# Antibody Fv design against an archaeal Toprim domain-containing protein

The target was a Toprim domain-containing protein from unclassified Theionarchaea.

Target sequence: MKENVLTLIESLKKEESAIILVEGQRDVVALRKLGINHDIKKISGKRVFDDLSFLKGKNVIILTDFDRNGRALFKRIRNELEVMGFSPNVYYWQQLKNATKGQIKGIEELSQFSE

Starting Fv, with heavy (HC) and light (LC) chains each numbered sequentially: VH: QVQLVQSGAEVKKPGASVKVSCKASGYIFGGYFISWVRQAPGQGLEWMGVIGADGTARYAQKLQGRVTMTTDTSTSTAYMELRSLRSDDTAVYYCARNYQYYIDVWGQGTTVTVSS VL: DIQMTQSPSSLSASVGDRVTITCRASEDVKFLLSWYQQKPGKAPKLLIYAADNLETGVPSRFSGSGSGTDFTLTISSLQPEDFATYYCQQAFGYRTFGQGTKLEIK

Backbone model:
Amino acid sequence: MKENVLTLIESLKKEESAIILVEGQRDVVALRKLGINHDIKKISGKRVFDDLSFLKGKNVIILTDFDRNGRALFKRIRNELEVMGFSPNVYYWQQLKNATKGQIKGIEELSQFSE
Amino acid sequence: QVQLVQSGAEVKKPGASVKVSCKASGYIFGGYFISWVRQAPGQGLEWMGVIGADGTARYAQKLQGRVTMTTDTSTSTAYMELRSLRSDDTAVYYCARNYQYYIDVWGQGTTVTVSS
Amino acid sequence: DIQMTQSPSSLSASVGDRVTITCRASEDVKFLLSWYQQKPGKAPKLLIYAADNLETGVPSRFSGSGSGTDFTLTISSLQPEDFATYYCQQAFGYRTFGQGTKLEIK
Repeated sequence: MKENVLTLIESLKKEESAIILVEGQRDVVALRKLGINHDIKKISGKRVFDDLSFLKGKNVIILTDFDRNGRALFKRIRNELEVMGFSPNVYYWQQLKNATKGQIKGIEELSQFSE
Repeated sequence: QVQLVQSGAEVKKPGASVKVSCKASGYIFGGYFISWVRQAPGQGLEWMGVIGADGTARYAQKLQGRVTMTTDTSTSTAYMELRSLRSDDTAVYYCARNYQYYIDVWGQGTTVTVSS
Repeated sequence: DIQMTQSPSSLSASVGDRVTITCRASEDVKFLLSWYQQKPGKAPKLLIYAADNLETGVPSRFSGSGSGTDFTLTISSLQPEDFATYYCQQAFGYRTFGQGTKLEIK
């Protein structure tokens, strides 16, 4: 589990022009502890994309929690982006969910793998 | 280097189906969508649809019902199947990597000829 | 579907000329507009994304501008290798291409 998670984190660090969409501040803190320096935007549930300018030129990556609520939010954010013509990068969410299945509920908990 | 390599040219009769493959390399296949675009002889580009590596697809309205796009993540390959072919489906068919809302890398194209 | 209308449909110009190609959307497409170059027998190549961002490796004589419904591709000083067909593409909702602009040597 730890080796797989760290491999995915290193790959995520190498993404160019990324913006990461997360649920809350605790997720931002966790990703920063893991050494992720990309732009991170916290997503509110109802009016996620009033202004698209923050996405201009960005590789959009969705990292919501892996529990029931996080999976529902993931699906909604992805659908909203796709309807507006974006093709968000879903690889890291899917792979991190699989690598941590049953052990970790969300992005905040990934900080346990930091040095 | 990002590369998309398509299957070879096909000749079909009206009413048949064609399935074009697009093998991707040089990037994380699961992170990107593949667009399919066609170009009839002497004509412009026509967007056909887009598919994510998890199989989520959106099709051009004109082709809805006749086109199916699929992926095989184990081989990093995308597929486009066009059914009930007509002579006006004669075209070069491109797969292309969709980086967000624009296409950054194109396959070499697959010529499909539909003749009676 | 959102219609994209390119102007002109064809254009004759000389090496060294400044060329402007326009693209108009039937609806607001924000910044979701890209420009592609295609030479005969070849796949298209990305030039400009997000209306005004130059793709890596594309010469700086190419530039894009506009937002909403009106967009422009400019080639500041034409080179022999620039004779090609140019397409705009919008990506808001369903994607559509403009009909193309063929740029020929005069």

Every structure and binding outcome here was computed, and none was measured.

## 1. HC Gln100Asp

The first mutant had aspartate in place of HC Gln100. This CDR-H3 glutamine lay against target Lys58, Asn59 and Val60 and hydrogen-bonded to Asn59 and Ser87. Against the parent, the starting design, the change likely lost heavily on binding. No reliable complex emerged. Aspartate is shorter and charged, and probably could not reproduce the glutamine's hydrogen bonds.

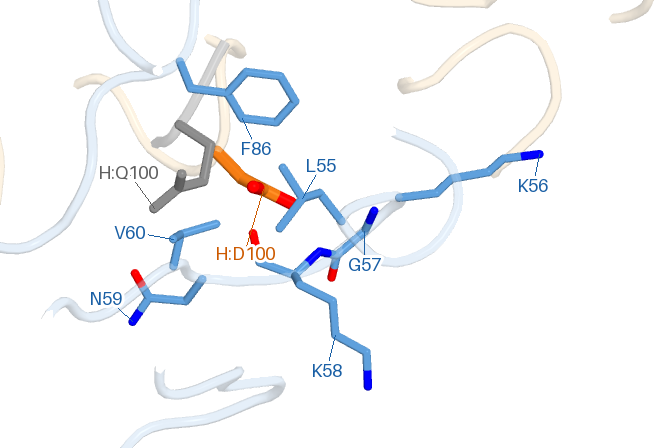
Aspartate in place of HC Gln100, overlaid on the parent's pose near target Lys58, Asn59 and Val60, with the old side chain gray, the new one orange and target residues blue. Only one of the repeated predictions is pictured each time, with dashes for its possible hydrogen bonds; the text counts only contacts that most of the models share.

## 2. HC Asp54Ser

Serine went in place of HC Asp54, which formed a salt bridge from CDR-H2 to target Arg78. Carrying it, the Fv was probably a far weaker binder than the parent. Serine only grazed target Arg78 and Gln94, and HC Gln100 lost its hydrogen bond to target Asn59 and its contact with Val60. The negative charge seemed to help anchor the wider interface.

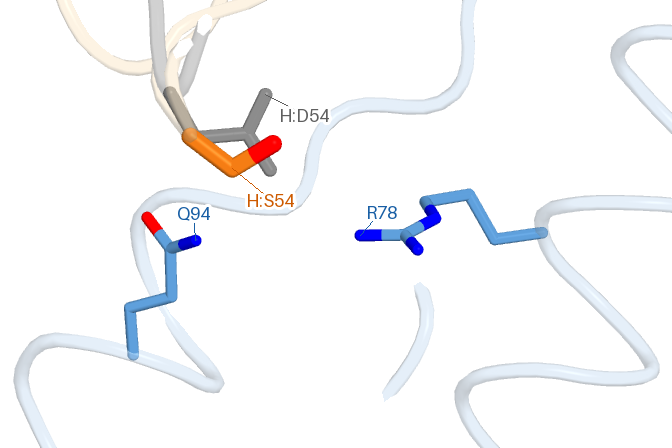
Serine in place of HC Asp54, with target Arg78 and Gln94.

## 3. HC Asp54Ser and LC Gly93Leu

Serine in place of HC Asp54, the partner of target Arg78, was combined with leucine in place of LC Gly93, which skimmed target Val83, Met84 and Gly85. For this pair, the model expected binding to fall steeply. The mutant had no dependable pose. Since the serine alone had been costly, the leucine's share could not be judged.

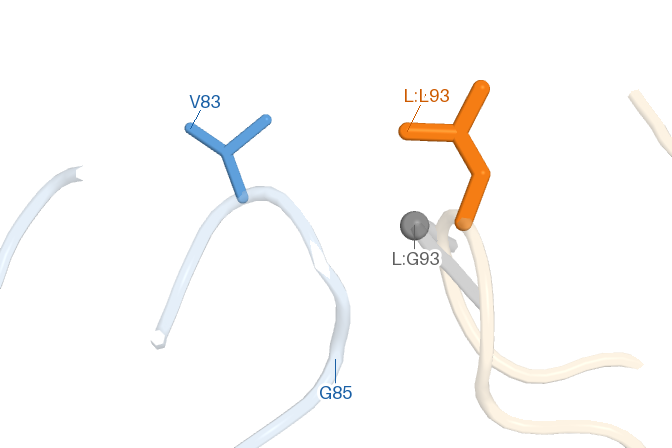
Leucine in place of LC Gly93, overlaid on the parent's pose near target Val83 and Gly85.

## 4. HC Phe33Gly and LC Gly93Glu

This mutant had glycine in place of HC Phe33, whose ring rested on target Glu82 and Ser87, and glutamate in place of LC Gly93, beside target Val83 to Gly85. The predicted effect was a severe impairment, and the Fv could not be placed with confidence. Removing the ring may have left a gap, or glutamate may have crowded a largely nonpolar stretch of the target.

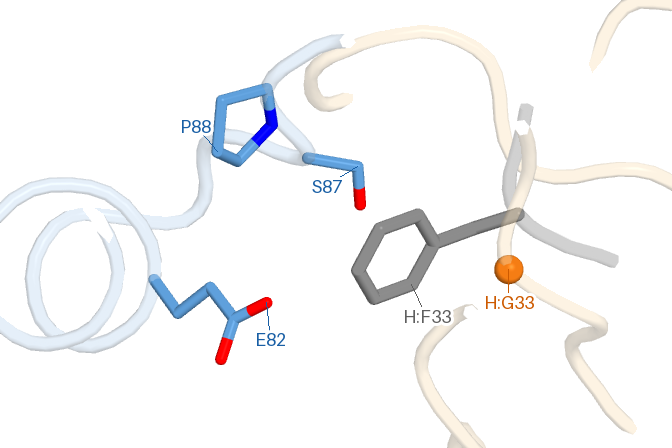
Glycine in place of HC Phe33, with target Glu82, Ser87 and Pro88.

## 5. LC Ala91Tyr

Tyrosine went in place of LC Ala91, a CDR-L3 residue in faint contact with target Met84 and Gly85. Against the parent, it likely lost by a wide margin on binding. No trustworthy binding arrangement was found, perhaps because a large ring had no room so near the target backbone.

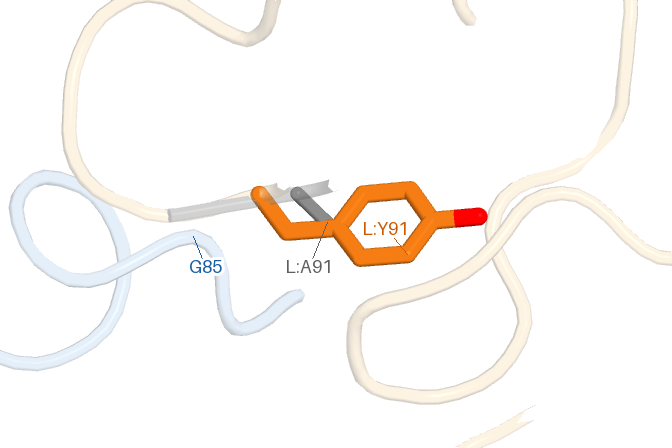
Tyrosine in place of LC Ala91, with target Gly85.

## 6. HC Tyr32Lys and LC Asp52Glu

Lysine went in place of HC Tyr32, which hydrogen-bonded to target Glu15, and glutamate in place of LC Asp52, which formed a salt bridge with target Lys56. Carrying both, the Fv probably bound much as the parent did, and neither was kept. The lysine only brushed target Glu15, Asn59 and Asn89, while the glutamate preserved the bridge and lay along Lys56. Either both changes were tolerated or their effects cancelled.

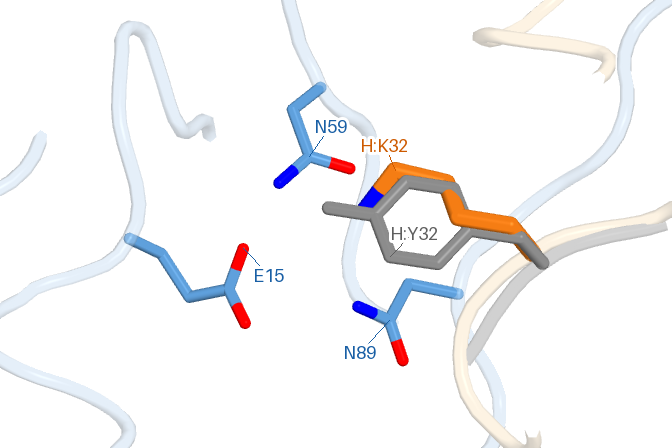
Lysine in place of HC Tyr32, with target Glu15, Asn59 and Asn89.

## 7. HC Gly30Ala

Alanine went in place of HC Gly30, which lightly touched target Val90 and Tyr91. The model expected binding to fall. The new methyl group did settle against Tyr91, so the contacts did not explain the loss. CDR-H1 may have relied on glycine's backbone freedom here.

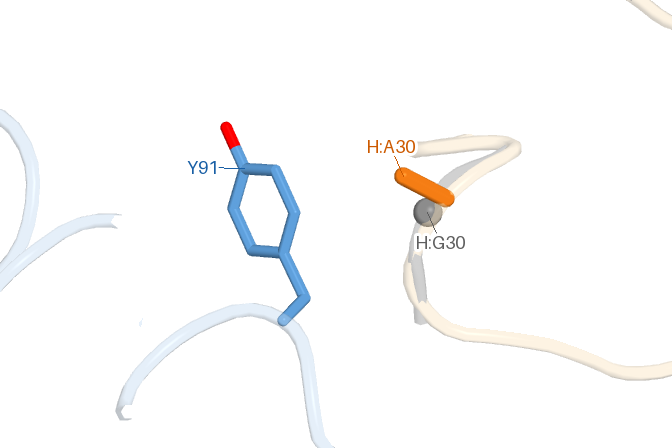
Alanine in place of HC Gly30, with target Tyr91.

## 8. HC Gly52Ser

Serine went in place of HC Gly52, which had no lasting contact with the target. The result was a probable improvement in binding, and this mutant became the parent. The serine hydrogen-bonded to target Arg78. Its small hydroxyl apparently gave that arginine another partner alongside HC Asp54 while adding little bulk.

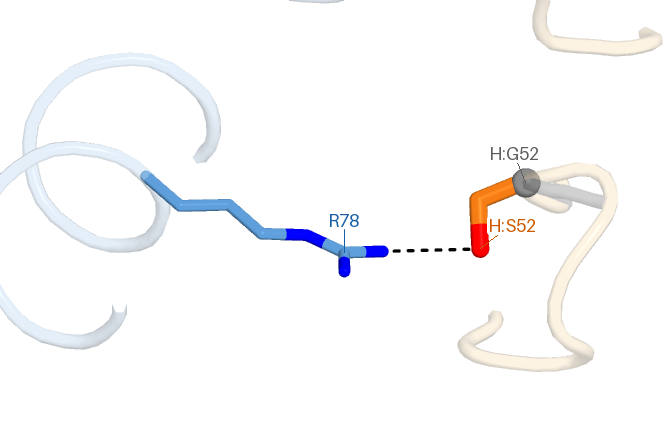
Serine in place of HC Gly52, with target Arg78.

## 9. HC Phe33Tyr and HC Ser52Lys

Tyrosine went in place of HC Phe33, which lay on target Glu82, Ser87 and Pro88, and lysine in place of HC Ser52, bonded to target Arg78. Against the parent, the pair likely lost badly on binding.

Tyrosine hydrogen-bonded to Glu82 and lysine formed a salt bridge with it, while LC Tyr49 met target Gly57. However, position 52 no longer bonded to Arg78, and hydrogen bonds from HC Asp54 to target Gln94 and LC Gly93 to target Met84 disappeared. A long, positive side chain near Arg78 was a plausible cause, though it was not tested alone.

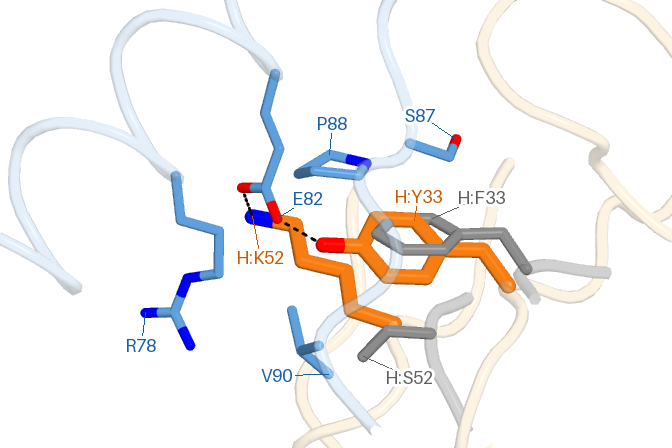
Tyrosine in place of HC Phe33 and lysine in place of HC Ser52, with target Arg78, Glu82 and Ser87.

## 10. HC Thr56Asn and LC Arg95Lys

This mutant had asparagine in place of HC Thr56, at the fringe of target Arg78 and Glu82, and lysine in place of LC Arg95, which hydrogen-bonded to the backbone of target Gly85. Carrying these, the Fv was probably a stronger binder, and it became the parent. Asparagine stayed peripheral and lysine kept the backbone bond, so the contacts neither explained the gain nor singled out either change.

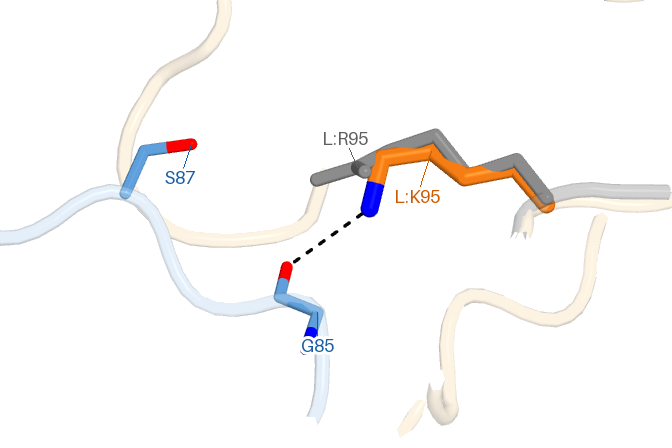
Lysine in place of LC Arg95, with target Gly85 and Ser87.

## 11. HC Gln100Leu and HC Tyr101Leu

Leucine went in place of both HC Gln100, which bonded to target Asn59, Val60 and Ser87, and HC Tyr101, which leaned on target Phe86. The model expected binding to drop sharply. Leu101 still reached Phe86, but Leu100 retained only a backbone pairing with Ser87. LC Phe31 lost target Leu55, while LC Tyr49 gained Gly57. Losing the glutamine's amide probably mattered, although the missing aromatic ring could also have contributed.

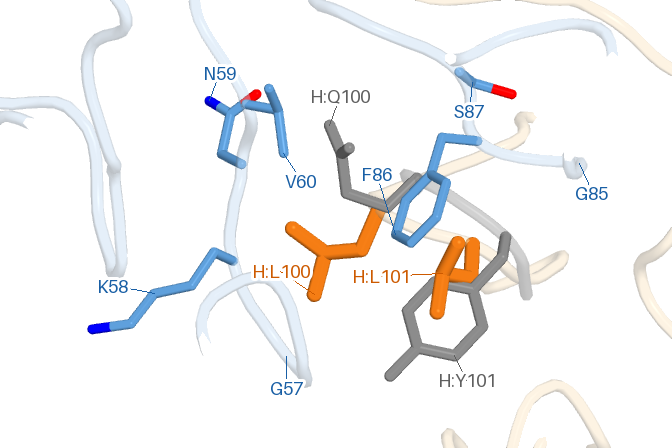
Leucine in place of HC Gln100 and HC Tyr101, with target Asn59, Val60, Phe86 and Ser87.

## 12. HC Gly30Thr and LC Asn53Phe

Threonine went in place of HC Gly30, which grazed target Tyr91, and phenylalanine in place of LC Asn53, which grazed target Lys56. The outcome was a probable large impairment of binding. The ring covered target Lys56 and Gly57, but threonine made only slight contact with Val90 and Tyr91, and HC Tyr32 lost its bond to target Glu15. As with alanine, a side chain at position 30 may have disturbed CDR-H1, though the phenylalanine could not be ruled out.

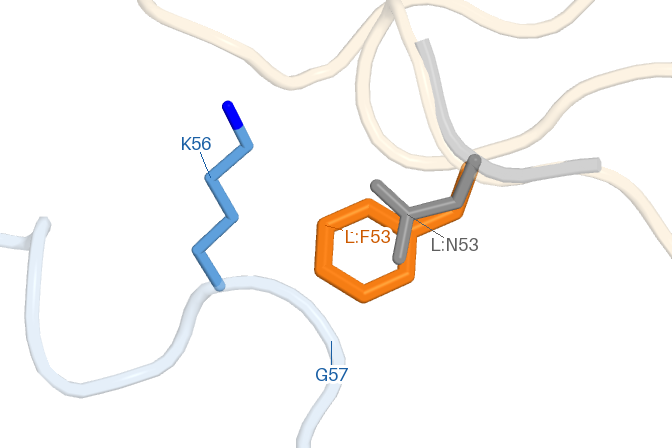
Phenylalanine in place of LC Asn53, with target Lys56 and Gly57.

## 13. LC Gly93Thr

Threonine went in place of LC Gly93, whose backbone now hydrogen-bonded to that of target Met84. Against the parent, it likely lost on binding. The threonine held no stable target contact. Glycine probably allowed the close approach or loop shape that this bond required, consistent with the poor predictions for mutants containing leucine or glutamate here.

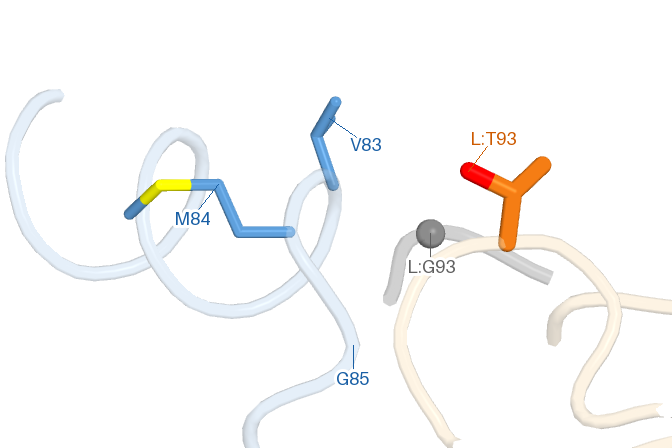
Threonine in place of LC Gly93, with target Val83, Met84 and Gly85.

## 14. HC Gln100Leu and LC Phe31Glu

Leucine in place of HC Gln100, the partner of target Asn59, Val60 and Ser87, came with glutamate in place of LC Phe31, which nestled among target Leu52, Leu55, Lys56 and Phe86. Carrying both, the Fv was probably a much weaker binder than the parent.

Leucine contacted target Lys58, Val60 and Phe86 and kept its backbone bonds to Ser87, but could make no side-chain hydrogen bonds. Glutamate did not engage the target, and LC Tyr49 again met target Gly57. Both changes looked mismatched, with a nonpolar residue at a polar site and a charge at a hydrophobic one.

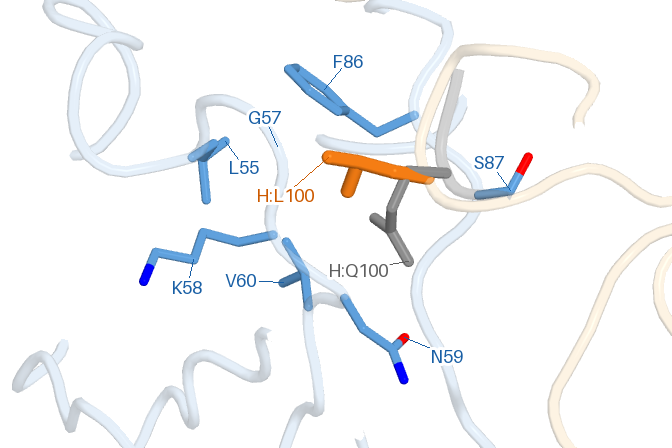
Leucine in place of HC Gln100, with target Lys58, Asn59, Val60, Phe86 and Ser87.

## 15. LC Tyr49Glu

Glutamate went in place of LC Tyr49, a framework residue that just reached target Gly57. The model expected binding to hold, and the parent was retained. Glutamate made the same marginal contact, suggesting that this edge position contributed little.

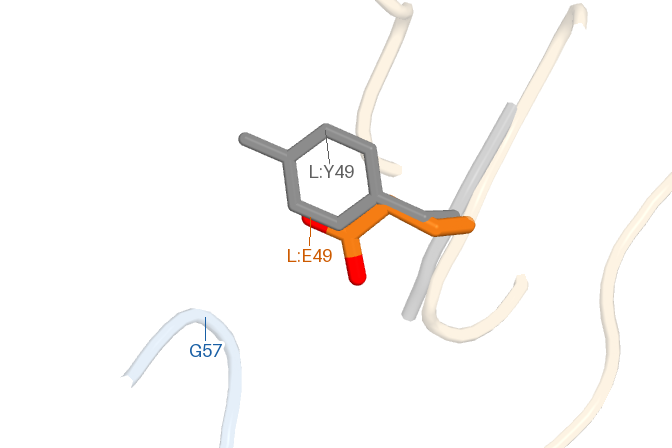
Glutamate in place of LC Tyr49, with target Gly57.

## 16. HC Gly31Lys and HC Phe33Tyr

Lysine went in place of HC Gly31, which skimmed target Pro88, Asn89 and Tyr91, and tyrosine in place of HC Phe33, which rested on target Glu82 and Ser87. The pair was a probable improvement in binding and was kept.

Lysine formed a salt bridge with target Glu15, lay along Tyr91 and Tyr92, and hydrogen-bonded to Tyr92. Tyrosine preserved the ring contacts and added hydrogen bonds to target Arg78 and Glu82. Together these apparently outweighed the lost contacts of HC Tyr32 with target Glu15, HC Tyr99 with the Glu16 backbone and HC Gln100 with Lys58. Neither change was isolated, but the result pointed toward Lys52 as the problem in mutant 9, which also carried Tyr33.

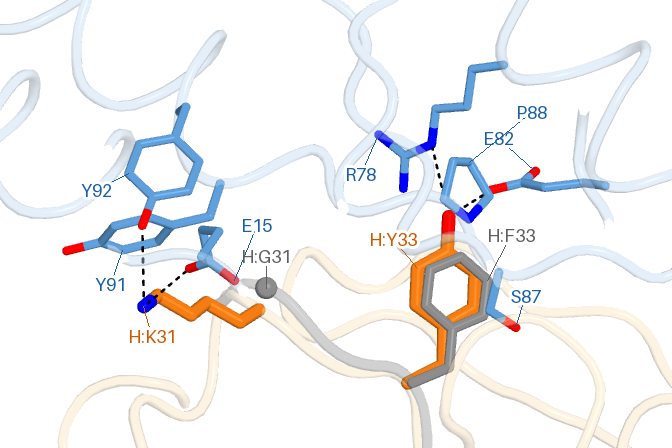
Lysine in place of HC Gly31 and tyrosine in place of HC Phe33, with target Glu15, Arg78, Glu82, Tyr91 and Tyr92.

## Final design and target preferences

Mutant 16 was the best overall, carrying HC Lys31, Tyr33, Ser52 and Asn56 and LC Lys95. Its interface was modelled with confidence, with Asn56 now hydrogen-bonded to target Glu82, and it was predicted to bind far better than the starting design.

Final sequence: VH: QVQLVQSGAEVKKPGASVKVSCKASGYIFGKYYISWVRQAPGQGLEWMGVISADGNARYAQKLQGRVTMTTDTSTSTAYMELRSLRSDDTAVYYCARNYQYYIDVWGQGTTVTVSS VL: DIQMTQSPSSLSASVGDRVTITCRASEDVKFLLSWYQQKPGKAPKLLIYAADNLETGVPSRFSGSGSGTDFTLTISSLQPEDFATYYCQQAFGYKTFGQGTKLEIK

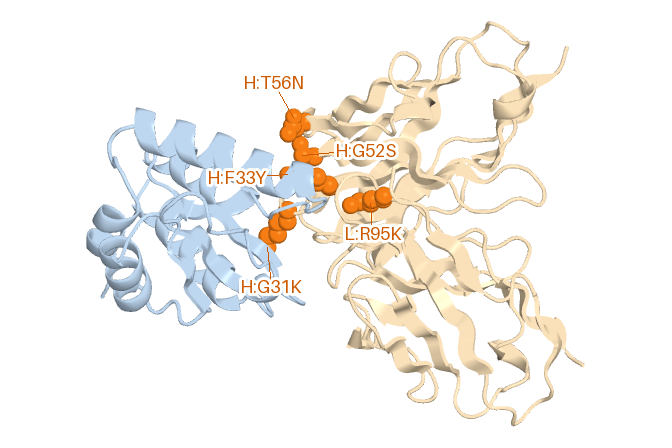
The final complex, with the target pale blue, the Fv pale orange and side chains that differ from the start as orange spheres.

The predictions favored glutamine at HC 100, bonding to target Asn59 and Ser87, and an acid at HC 54 with a small hydroxyl at HC 52, both facing target Arg78. They also favored lysine at HC 31, reaching target Glu15 across Tyr91 and Tyr92, together with tyrosine at HC 33 over target Glu82. In the best designs, LC Phe31, LC Leu32 and HC Tyr101 gave target Phe86 hydrophobic cover, an acid at LC 52 met target Lys56, and a basic residue at LC 95 bonded to the target Gly85 backbone.

The predictions argued against adding side chains at HC Gly30 or LC Gly93, or bulk at LC Ala91. Less directly, they disfavored a positive charge at HC 52, a negative one at LC 31 and loss of the ring at HC 33. Extra contact alone was no guarantee, and the favored changes left the central hydrogen bonds and hydrophobic contacts in place.